Mutating a nanobody against a Luteimonas TfoX/Sxy family protein

The target is a TfoX/Sxy family protein from Luteimonas, possibly a single domain of it: MRTNDNEFLRFVFEQLSALPDLSAADFFGGTGIKAGTAMFAMIMDGTLYFATDEASRQEYVAFGSRRFSYRTKSRLVETKFFEVPAEVLDDRERLAEFAKCAIAVVQATSHARTRGRRKQEG

The starting nanobody, numbered sequentially along its chain, is: QVKLEESGGGLVQAGGSLRLSCAASERTSSILVMAWFRQAPGAEREFVAVISLEIGMTYYADSVKGRFTISRDNAKVTVYLQMNNLKREDTAVYFCAVNEGGFSRRSINAKWYWGQGTQVTVSS

Modelled complex:
């Protein structure tokens, strides 16, 4: 019953077992991972990515993590999702810390969207 | 409950263009994807295009590739469908739809929340 697609997802969920209310669903050819309603992570082409903001991204860059990007016809689209470093993925405690930060990032972004645009009104 | 407001439909000559818009209510922070479907008279509702709100990734039905473009407003839960080079077979009611659970071609019948629809009619 085991498949290559499911093995990595199972491993990731085991590594994140301390976090509550995790779920996964198919997401544009990969897997989106949610905490409650917030998608903070995704698996694309066998690689785990977490959402980042400007502050948290610096640590990923320091590890040498790459941004998830994809091409449309003539342009490269870059996302806020960065590869989880292998050293972090293998360390359950550090992975949970990175995940909690990613959850906070997407929750903060969600609140900003629902409150509207305050800075540009004059 | 998510509420969707579509606009931009109408009558257009073959070869022409239209741009549809759909805005979701402000209580939709859990929405992962937005899509357009269409239904011609006497036909089943069919998928047209979908976009991820988080990463901007898109998929299109083969019948509209190269002619239609789905896009989003980065600041809002709003999507657009730019329809170019319209043909008589594009005549349909176009429905905006949202999904909180994600998108897969295998689960295209996943639970969608639907708008009221906007009529697009392509003449001669």
């Amino acid at each position: 019953m085991r498949t290559n697609d499911n093995e990595f997802l199972r491993f990731v969920f085991e590594q994140l077992s301390a976090l509550p209310d995790l779920s996964a669903a198919d997401f544009f050819g990969g897997t989106g991972i949610k905490a409650g309603t917030a998608m903070f992570a995704m698996i694309m082409d066998g690689t785990l990515y977490f959402a980042t903001d400007e502050a948290s991204r610096q640590e990923y860059v320091a590890f040498g993590s790459r941004r998830f990007s994809y091409r449309t016809k003539s342009r490269l689209v870059e996302t806020k999702f960065f590869e989880v470093p292998a050293e972090v993925l293998d360390d359950r405690e550090r992975l949970a810390e990175f995940a909690k930060c990613a959850i906070a990032v997407v929750q903060a972004t969600s609140h900003a969207r629902t409150r509207g645009r305050r800075k540009q009104e004059g | 409950q998510v509420k969707l407001e579509e606009s931009g439909g109408g009558l257009v000559q073959a070869g022409g263009s239209l741009r549809l818009s759909c805005a979701a209510s402000e209580r939709t922070s859990s929405i992962l994807v937005m899509a357009w479907f269409r239904q011609a008279p006497g036909a089943e509702r069919e998928f047209v295009a979908v976009i991820s709100l988080e990463i901007g990734m898109t998929y299109y039905a083969d019948s509209v590739k190269g002619r239609f473009t789905i896009s989003r407003d980065n600041a809002k839960v709003t999507v657009y469908l730019q329809m170019n080079n319209l043909k008589r077979e594009d005549t349909a009611v176009y429905f905006c739809a949202v999904n909180e659970g994600g998108f897969s071609r295998r689960s295209i019948n996943a639970k969608w929340y639907w708008g009221q629809g906007t009529q697009v009619t392509v003449s001669s």

All complexes here are modeled, and the binding outcomes drawn from them are predictions, not measurements.

The first candidate carries V33F in CDR1, and the predicted binding verdict against the starting design is unfavorable. The binder's Val33 rests against target Phe28. Phenylalanine could offer that ring more surface, but the mutant cannot be placed on the target with confidence, so the larger side chain may not fit these surroundings. The starting design remains the reference.

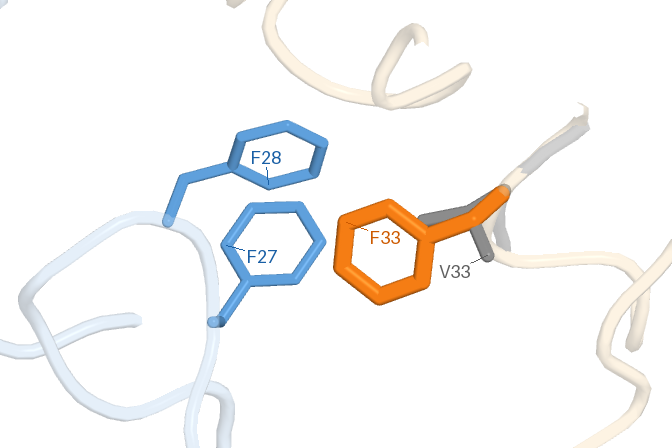
V33F is overlaid on the earlier pose beside target Phe27 and Phe28, with the old side chain gray, the new one orange and target residues blue. Each close-up shows one of several predicted models, with close polar atoms joined by dashes; a bond that most other predictions lack is treated as absent in the text.

With S104N in CDR3, predicted binding moves sharply upward. Serine and asparagine both hydrogen-bond to target Asp26 and lie against it. The longer amide may meet the carboxylate at a better angle or distance, though the contacts alone do not explain so large a gain. Elsewhere, binder Glu54 picks up contact with target Met39. This candidate becomes the reference.

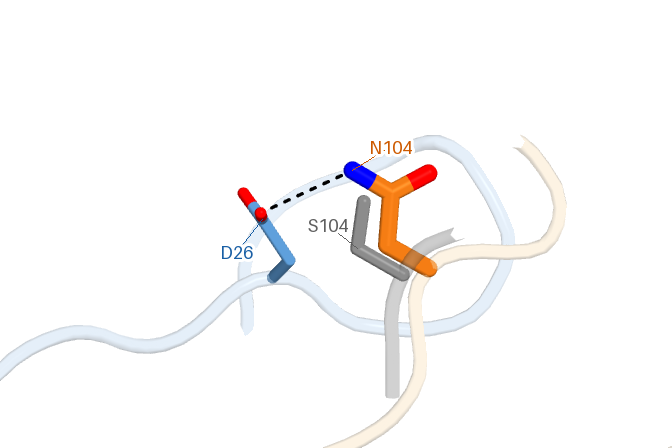
S104N is shown with target Asp26.

The next candidate adds F103W in CDR3 and is predicted to outperform the reference. The binder's Phe103 lies against target Phe28 and forms backbone-to-backbone hydrogen bonds with target Asp26, Phe27 and Phe28. Tryptophan keeps this arrangement apart from the bond to Phe27. Its broader ring plausibly covers Phe28 better, and it is carried forward.

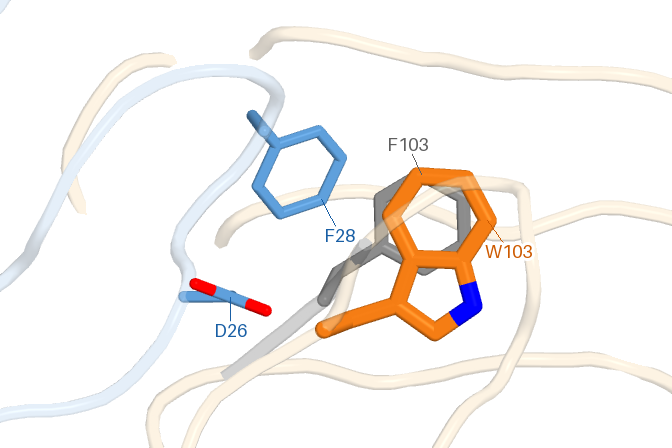
F103W is shown with target Asp26 and Phe28.

For S52P in CDR2, the computed verdict is strongly unfavorable. The binder's Ser52 nestles against target Phe27 and Phe28, whereas the proline mutant has no reliable placement. Proline removes the hydroxyl and constrains the backbone, either of which could disturb a closely fitted loop. Serine stays.

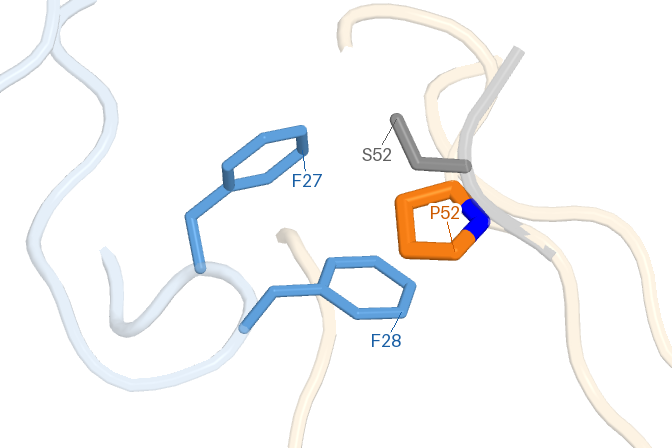
S52P is overlaid on the earlier pose beside target Phe27 and Phe28.

After M57L in CDR2, modeled binding drops below the reference. The binder's Met57 touches target Phe28, Phe68 and Tyr70, and its backbone hydrogen-bonds to Tyr70. Leucine keeps these except for Phe68, and binder Leu32 also loses target Met39. A long, flexible side chain seems to span this aromatic cluster better than a shorter, branched one, so methionine is retained.

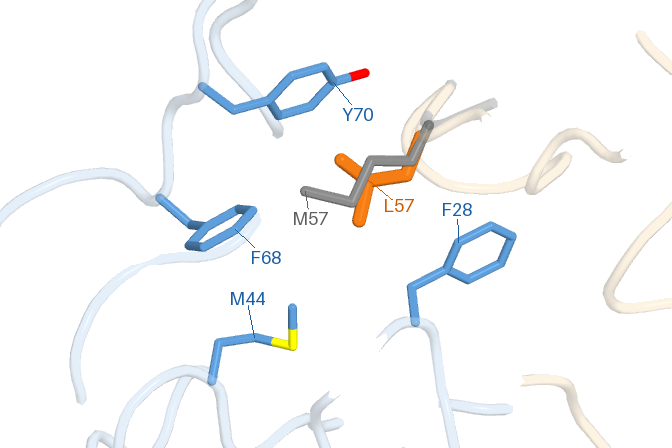
M57L is shown with target Phe28, Met44, Phe68 and Tyr70.

A candidate carrying S30K in CDR1 is expected to bind less well than the reference. Both residues sit against target Thr37, so lysine brings a charge without finding a partner for it. Over in CDR3, the hydrogen bond from binder Asn104 to target Asp26 disappears, which may contribute to the decline. The mutation is dropped.

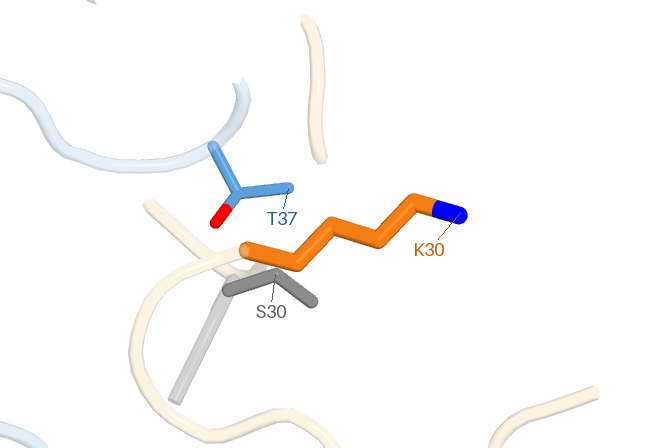
S30K is shown with target Thr37.

Looking at L32K, also in CDR1, the prediction is heavily unfavorable. The binder's Leu32 makes a hydrophobic contact with target Met39, and with lysine the model settles on no trustworthy complex. A positive charge is probably costly beside that methionine, particularly with target Lys34 nearby. Leucine is kept.

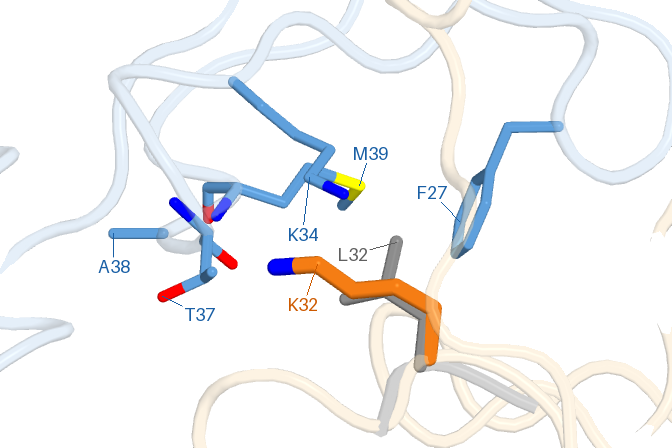
L32K is overlaid on the earlier pose among target Phe27, Lys34, Thr37, Ala38 and Met39.

Per the model, E100W in CDR3 moves binding downward. The binder's Glu100 hydrogen-bonds to target Lys34 through its backbone, and tryptophan preserves that bond without adding any contact. The contacts leave the decline unexplained, although losing a negative charge near the lysine could matter. The reference is unchanged.

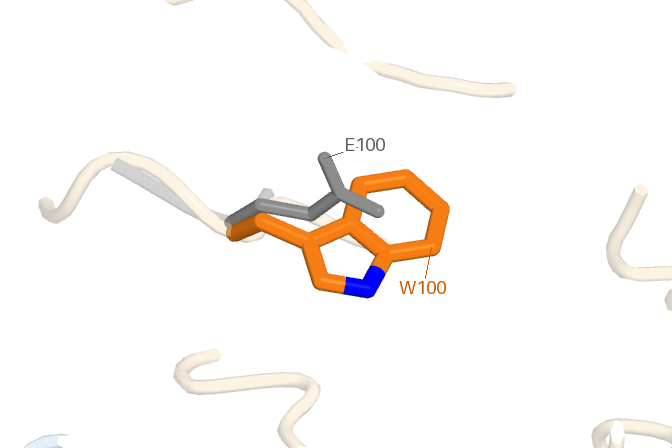
E100W is shown with no target residue close enough to draw.

The candidate with G102Q in CDR3 is predicted to fall far short of the reference. Glycine and glutamine alike only graze target Ala25 and Asp26. Binder Ser29 gains a hydrogen bond to target Ser110, but binder Asn104 no longer lies snugly against Asp26. Glycine may permit a loop shape that seats the following residues on the target strand, and it stays.

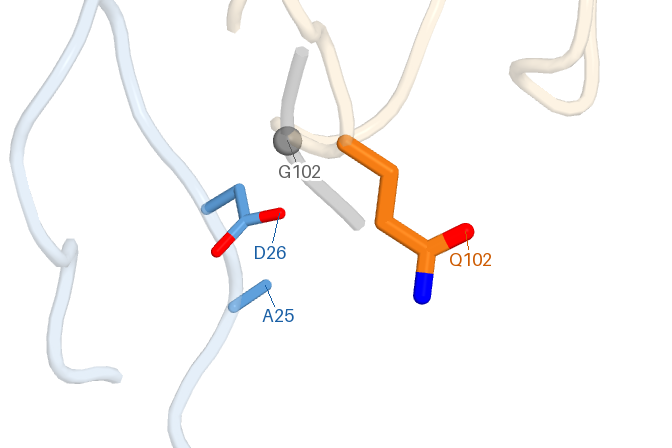
G102Q is shown with target Ala25 and Asp26.

For S29D in CDR1, the modeled verdict is favorable. The binder's Ser29 brushes target Thr37 and Ser110, and aspartate adds only a light touch on Thr114. Binder Leu32 gains contact with target Lys34, while binder Arg72 comes near target Arg113, a like-charge pairing. Aspartate forms no salt bridge, but its charge may suit the helix bearing target Arg113 and Arg117. This is the new reference.

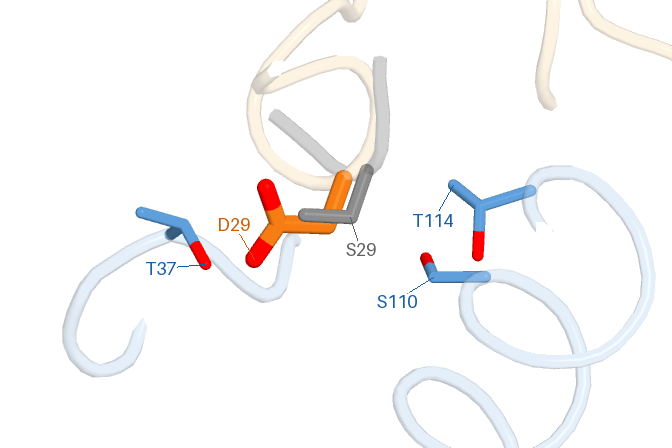
S29D is shown with target Thr37, Ser110 and Thr114.

V33F is now tried on a reference containing S29D+F103W+S104N, and predicted binding rises. Where valine touches only target Phe28, phenylalanine reaches Phe27 as well, and binder Asn104 also gains contact with Phe28. In exchange, binder Val50 leaves target Phe28, binder Ile55 leaves target Met42, and binder Asn74 loses a backbone hydrogen bond to target Arg113. The same mutation scored as a setback in the starting design, so the intervening changes apparently let the ring be accommodated, though which one does so is not isolated. Phe33 is carried forward.

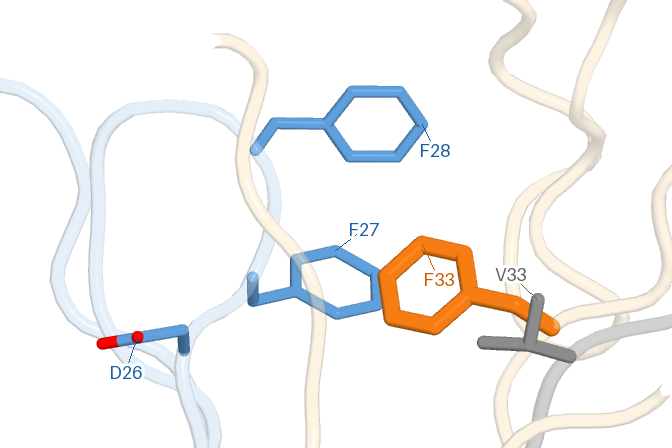
V33F is shown with target Asp26, Phe27 and Phe28.

Carrying Y59F in CDR2, the next candidate is computed to bind far worse than the reference. The binder's Tyr59 makes only glancing contact with target Phe28, yet removing its hydroxyl leaves the complex without a dependable pose. That contact does not explain the result; the hydroxyl might support the binder's own loops. Tyrosine remains.

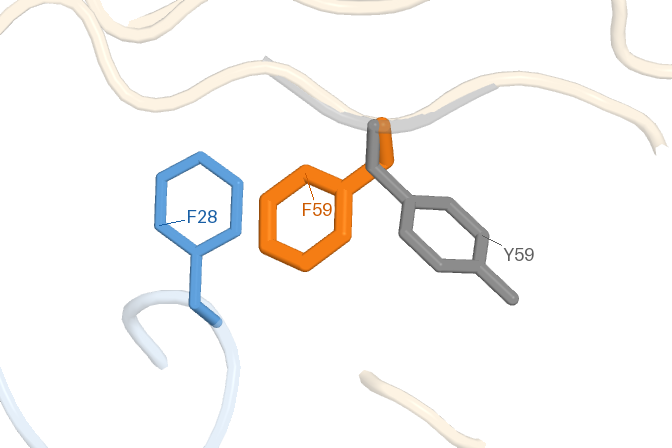
Y59F is overlaid on the earlier pose beside target Phe28.

Looking at G101S in CDR3, the predicted verdict is neutral. Serine skims target Ala25 and Asp26 just as glycine does. A small side chain appears to be tolerated without contributing, and the reference keeps glycine.

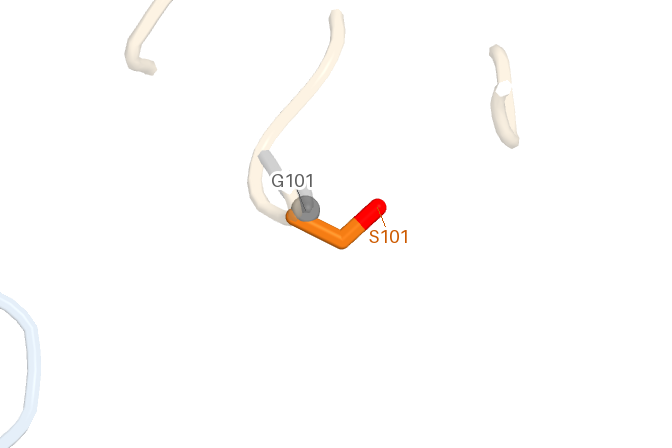
G101S is shown with no target residue close enough to draw.

With G101R at the same position, predicted binding falls steeply. Arginine could in principle pair with target Asp26, but it makes only faint contact, the touch on target Ala25 is lost, and the binder shifts. Since serine is tolerated, the likely problem is arginine's bulk or charge. It is not kept.

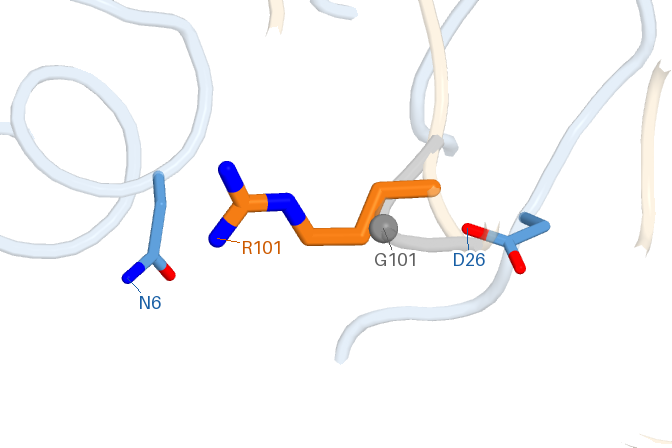
G101R is shown with target Asn6 and Asp26, with the old binder overlaid on the new pose.

The candidate with E54I in CDR2 underperforms the reference by a wide margin in the model. The binder's Glu54 forms a salt bridge with target Lys80 and leans on target Met39. Isoleucine cannot make that bridge, and the binder adopts another pose, with Ile54 against target Ala55, Ser56 and Glu59 and a backbone hydrogen bond to Glu59. The charge pair probably helps fix the binder's position, and glutamate stays.

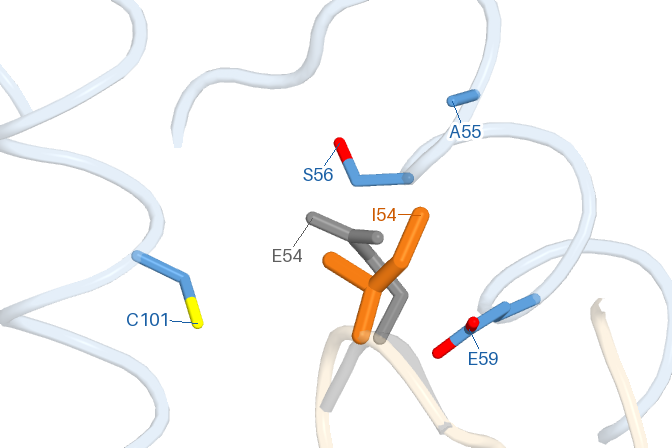
E54I is shown with target Ala55, Ser56, Glu59 and Cys101, with the old binder overlaid on the new pose.

For E26D in CDR1, the computed verdict is neutral. Neither acid at binder position 26 holds a lasting contact with the target, so shortening the side chain while keeping its charge understandably changes little. The reference stands.

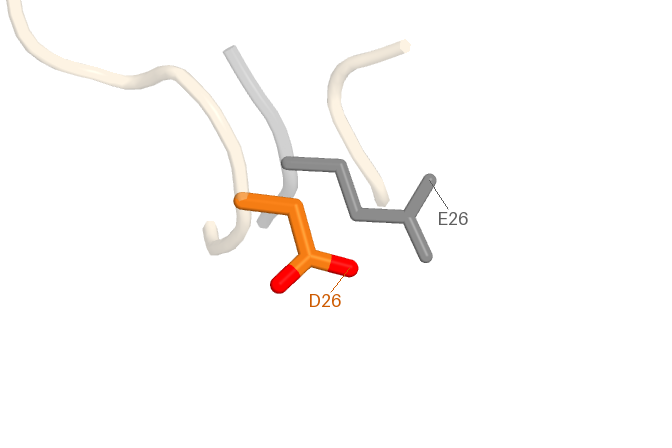
E26D is shown with no target residue close enough to draw.

After S52D in CDR2, modeled binding moves far downward. The serine's contacts with target Phe27 and Phe28 give way to a complex too uncertain to interpret. Burying a carboxylate against aromatic rings is likely expensive. Together with the proline result, this suggests a tight site suited to small, neutral serine, which is retained.

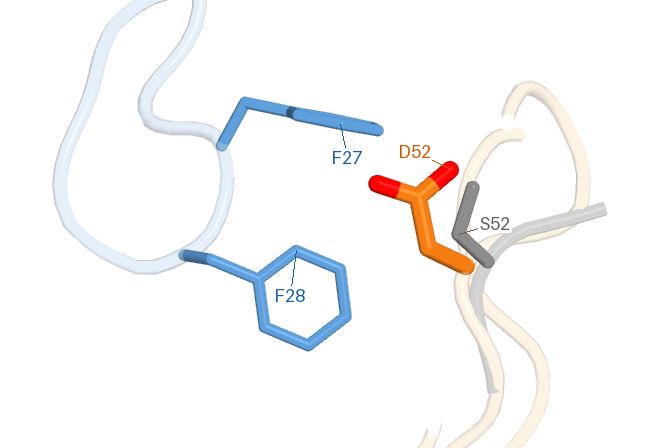
S52D is overlaid on the earlier pose beside target Phe27 and Phe28.

A candidate bearing E54Y in CDR2 is predicted to bind much less well than the reference. The salt bridge to target Lys80 and the contact with target Met39 are gone. The binder sits differently, with Tyr54 against target Ala55 and Ser56 and a backbone hydrogen bond to target Glu59. Aliphatic and aromatic replacements both relocate the binder, supporting the inference that the negative charge matters. Glutamate is kept.

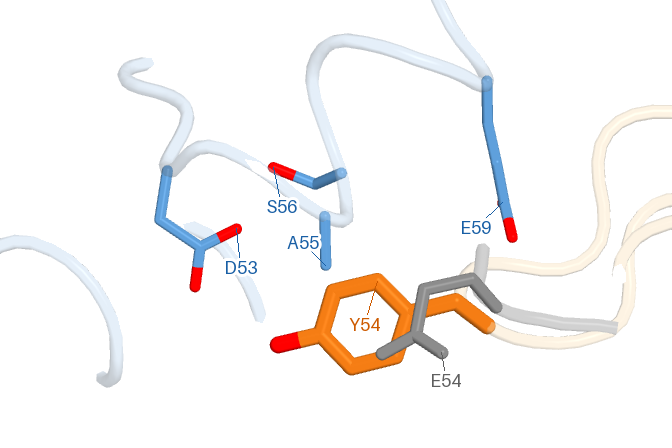
E54Y is shown with target Asp53, Ala55, Ser56 and Glu59, with the old binder overlaid on the new pose.

The best design overall carries S29D+V33F+F103W+S104N. It has a confidently modeled interface and is predicted to bind far better than the starting nanobody: QVKLEESGGGLVQAGGSLRLSCAASERTDSILFMAWFRQAPGAEREFVAVISLEIGMTYYADSVKGRFTISRDNAKVTVYLQMNNLKREDTAVYFCAVNEGGWNRRSINAKWYWGQGTQVTVSS

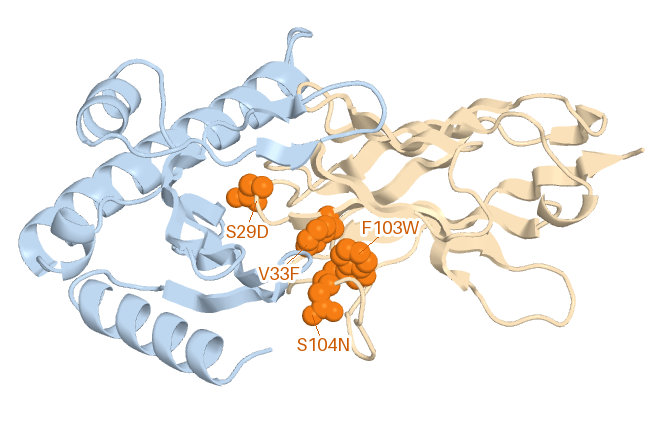
The final complex is shown with the target pale blue, the binder pale orange and the side chains that differ from the start as orange spheres.

The predictions favor a binder that surrounds target Phe27 and Phe28 with close-fitting, uncharged side chains. Binder Trp103 covers Phe28 and pairs its backbone with target residues 26 to 28, Ser52 fits against both rings, and Phe33 helps only once the other retained mutations are present. Flexible Met57 spans target Phe28, Phe68 and Tyr70. Binder Ile55, never varied, adds hydrophobic contact with target Phe27, Tyr70, Thr79 and Phe81, while Leu32 covers target Met39. Around this core, the model prefers binder Asn104 for target Asp26, Glu54 for target Lys80, Glu100 near target Lys34, and Asp29 near the arginine-bearing helix.

The predictions argue against lysine at binder positions 30 and 32, proline or aspartate at 52, leucine at 57, tryptophan at 100 and giving up the acid at 54. They also favor keeping a small residue at 101, glycine at 102 and tyrosine at 59, even though these positions hardly touch the target.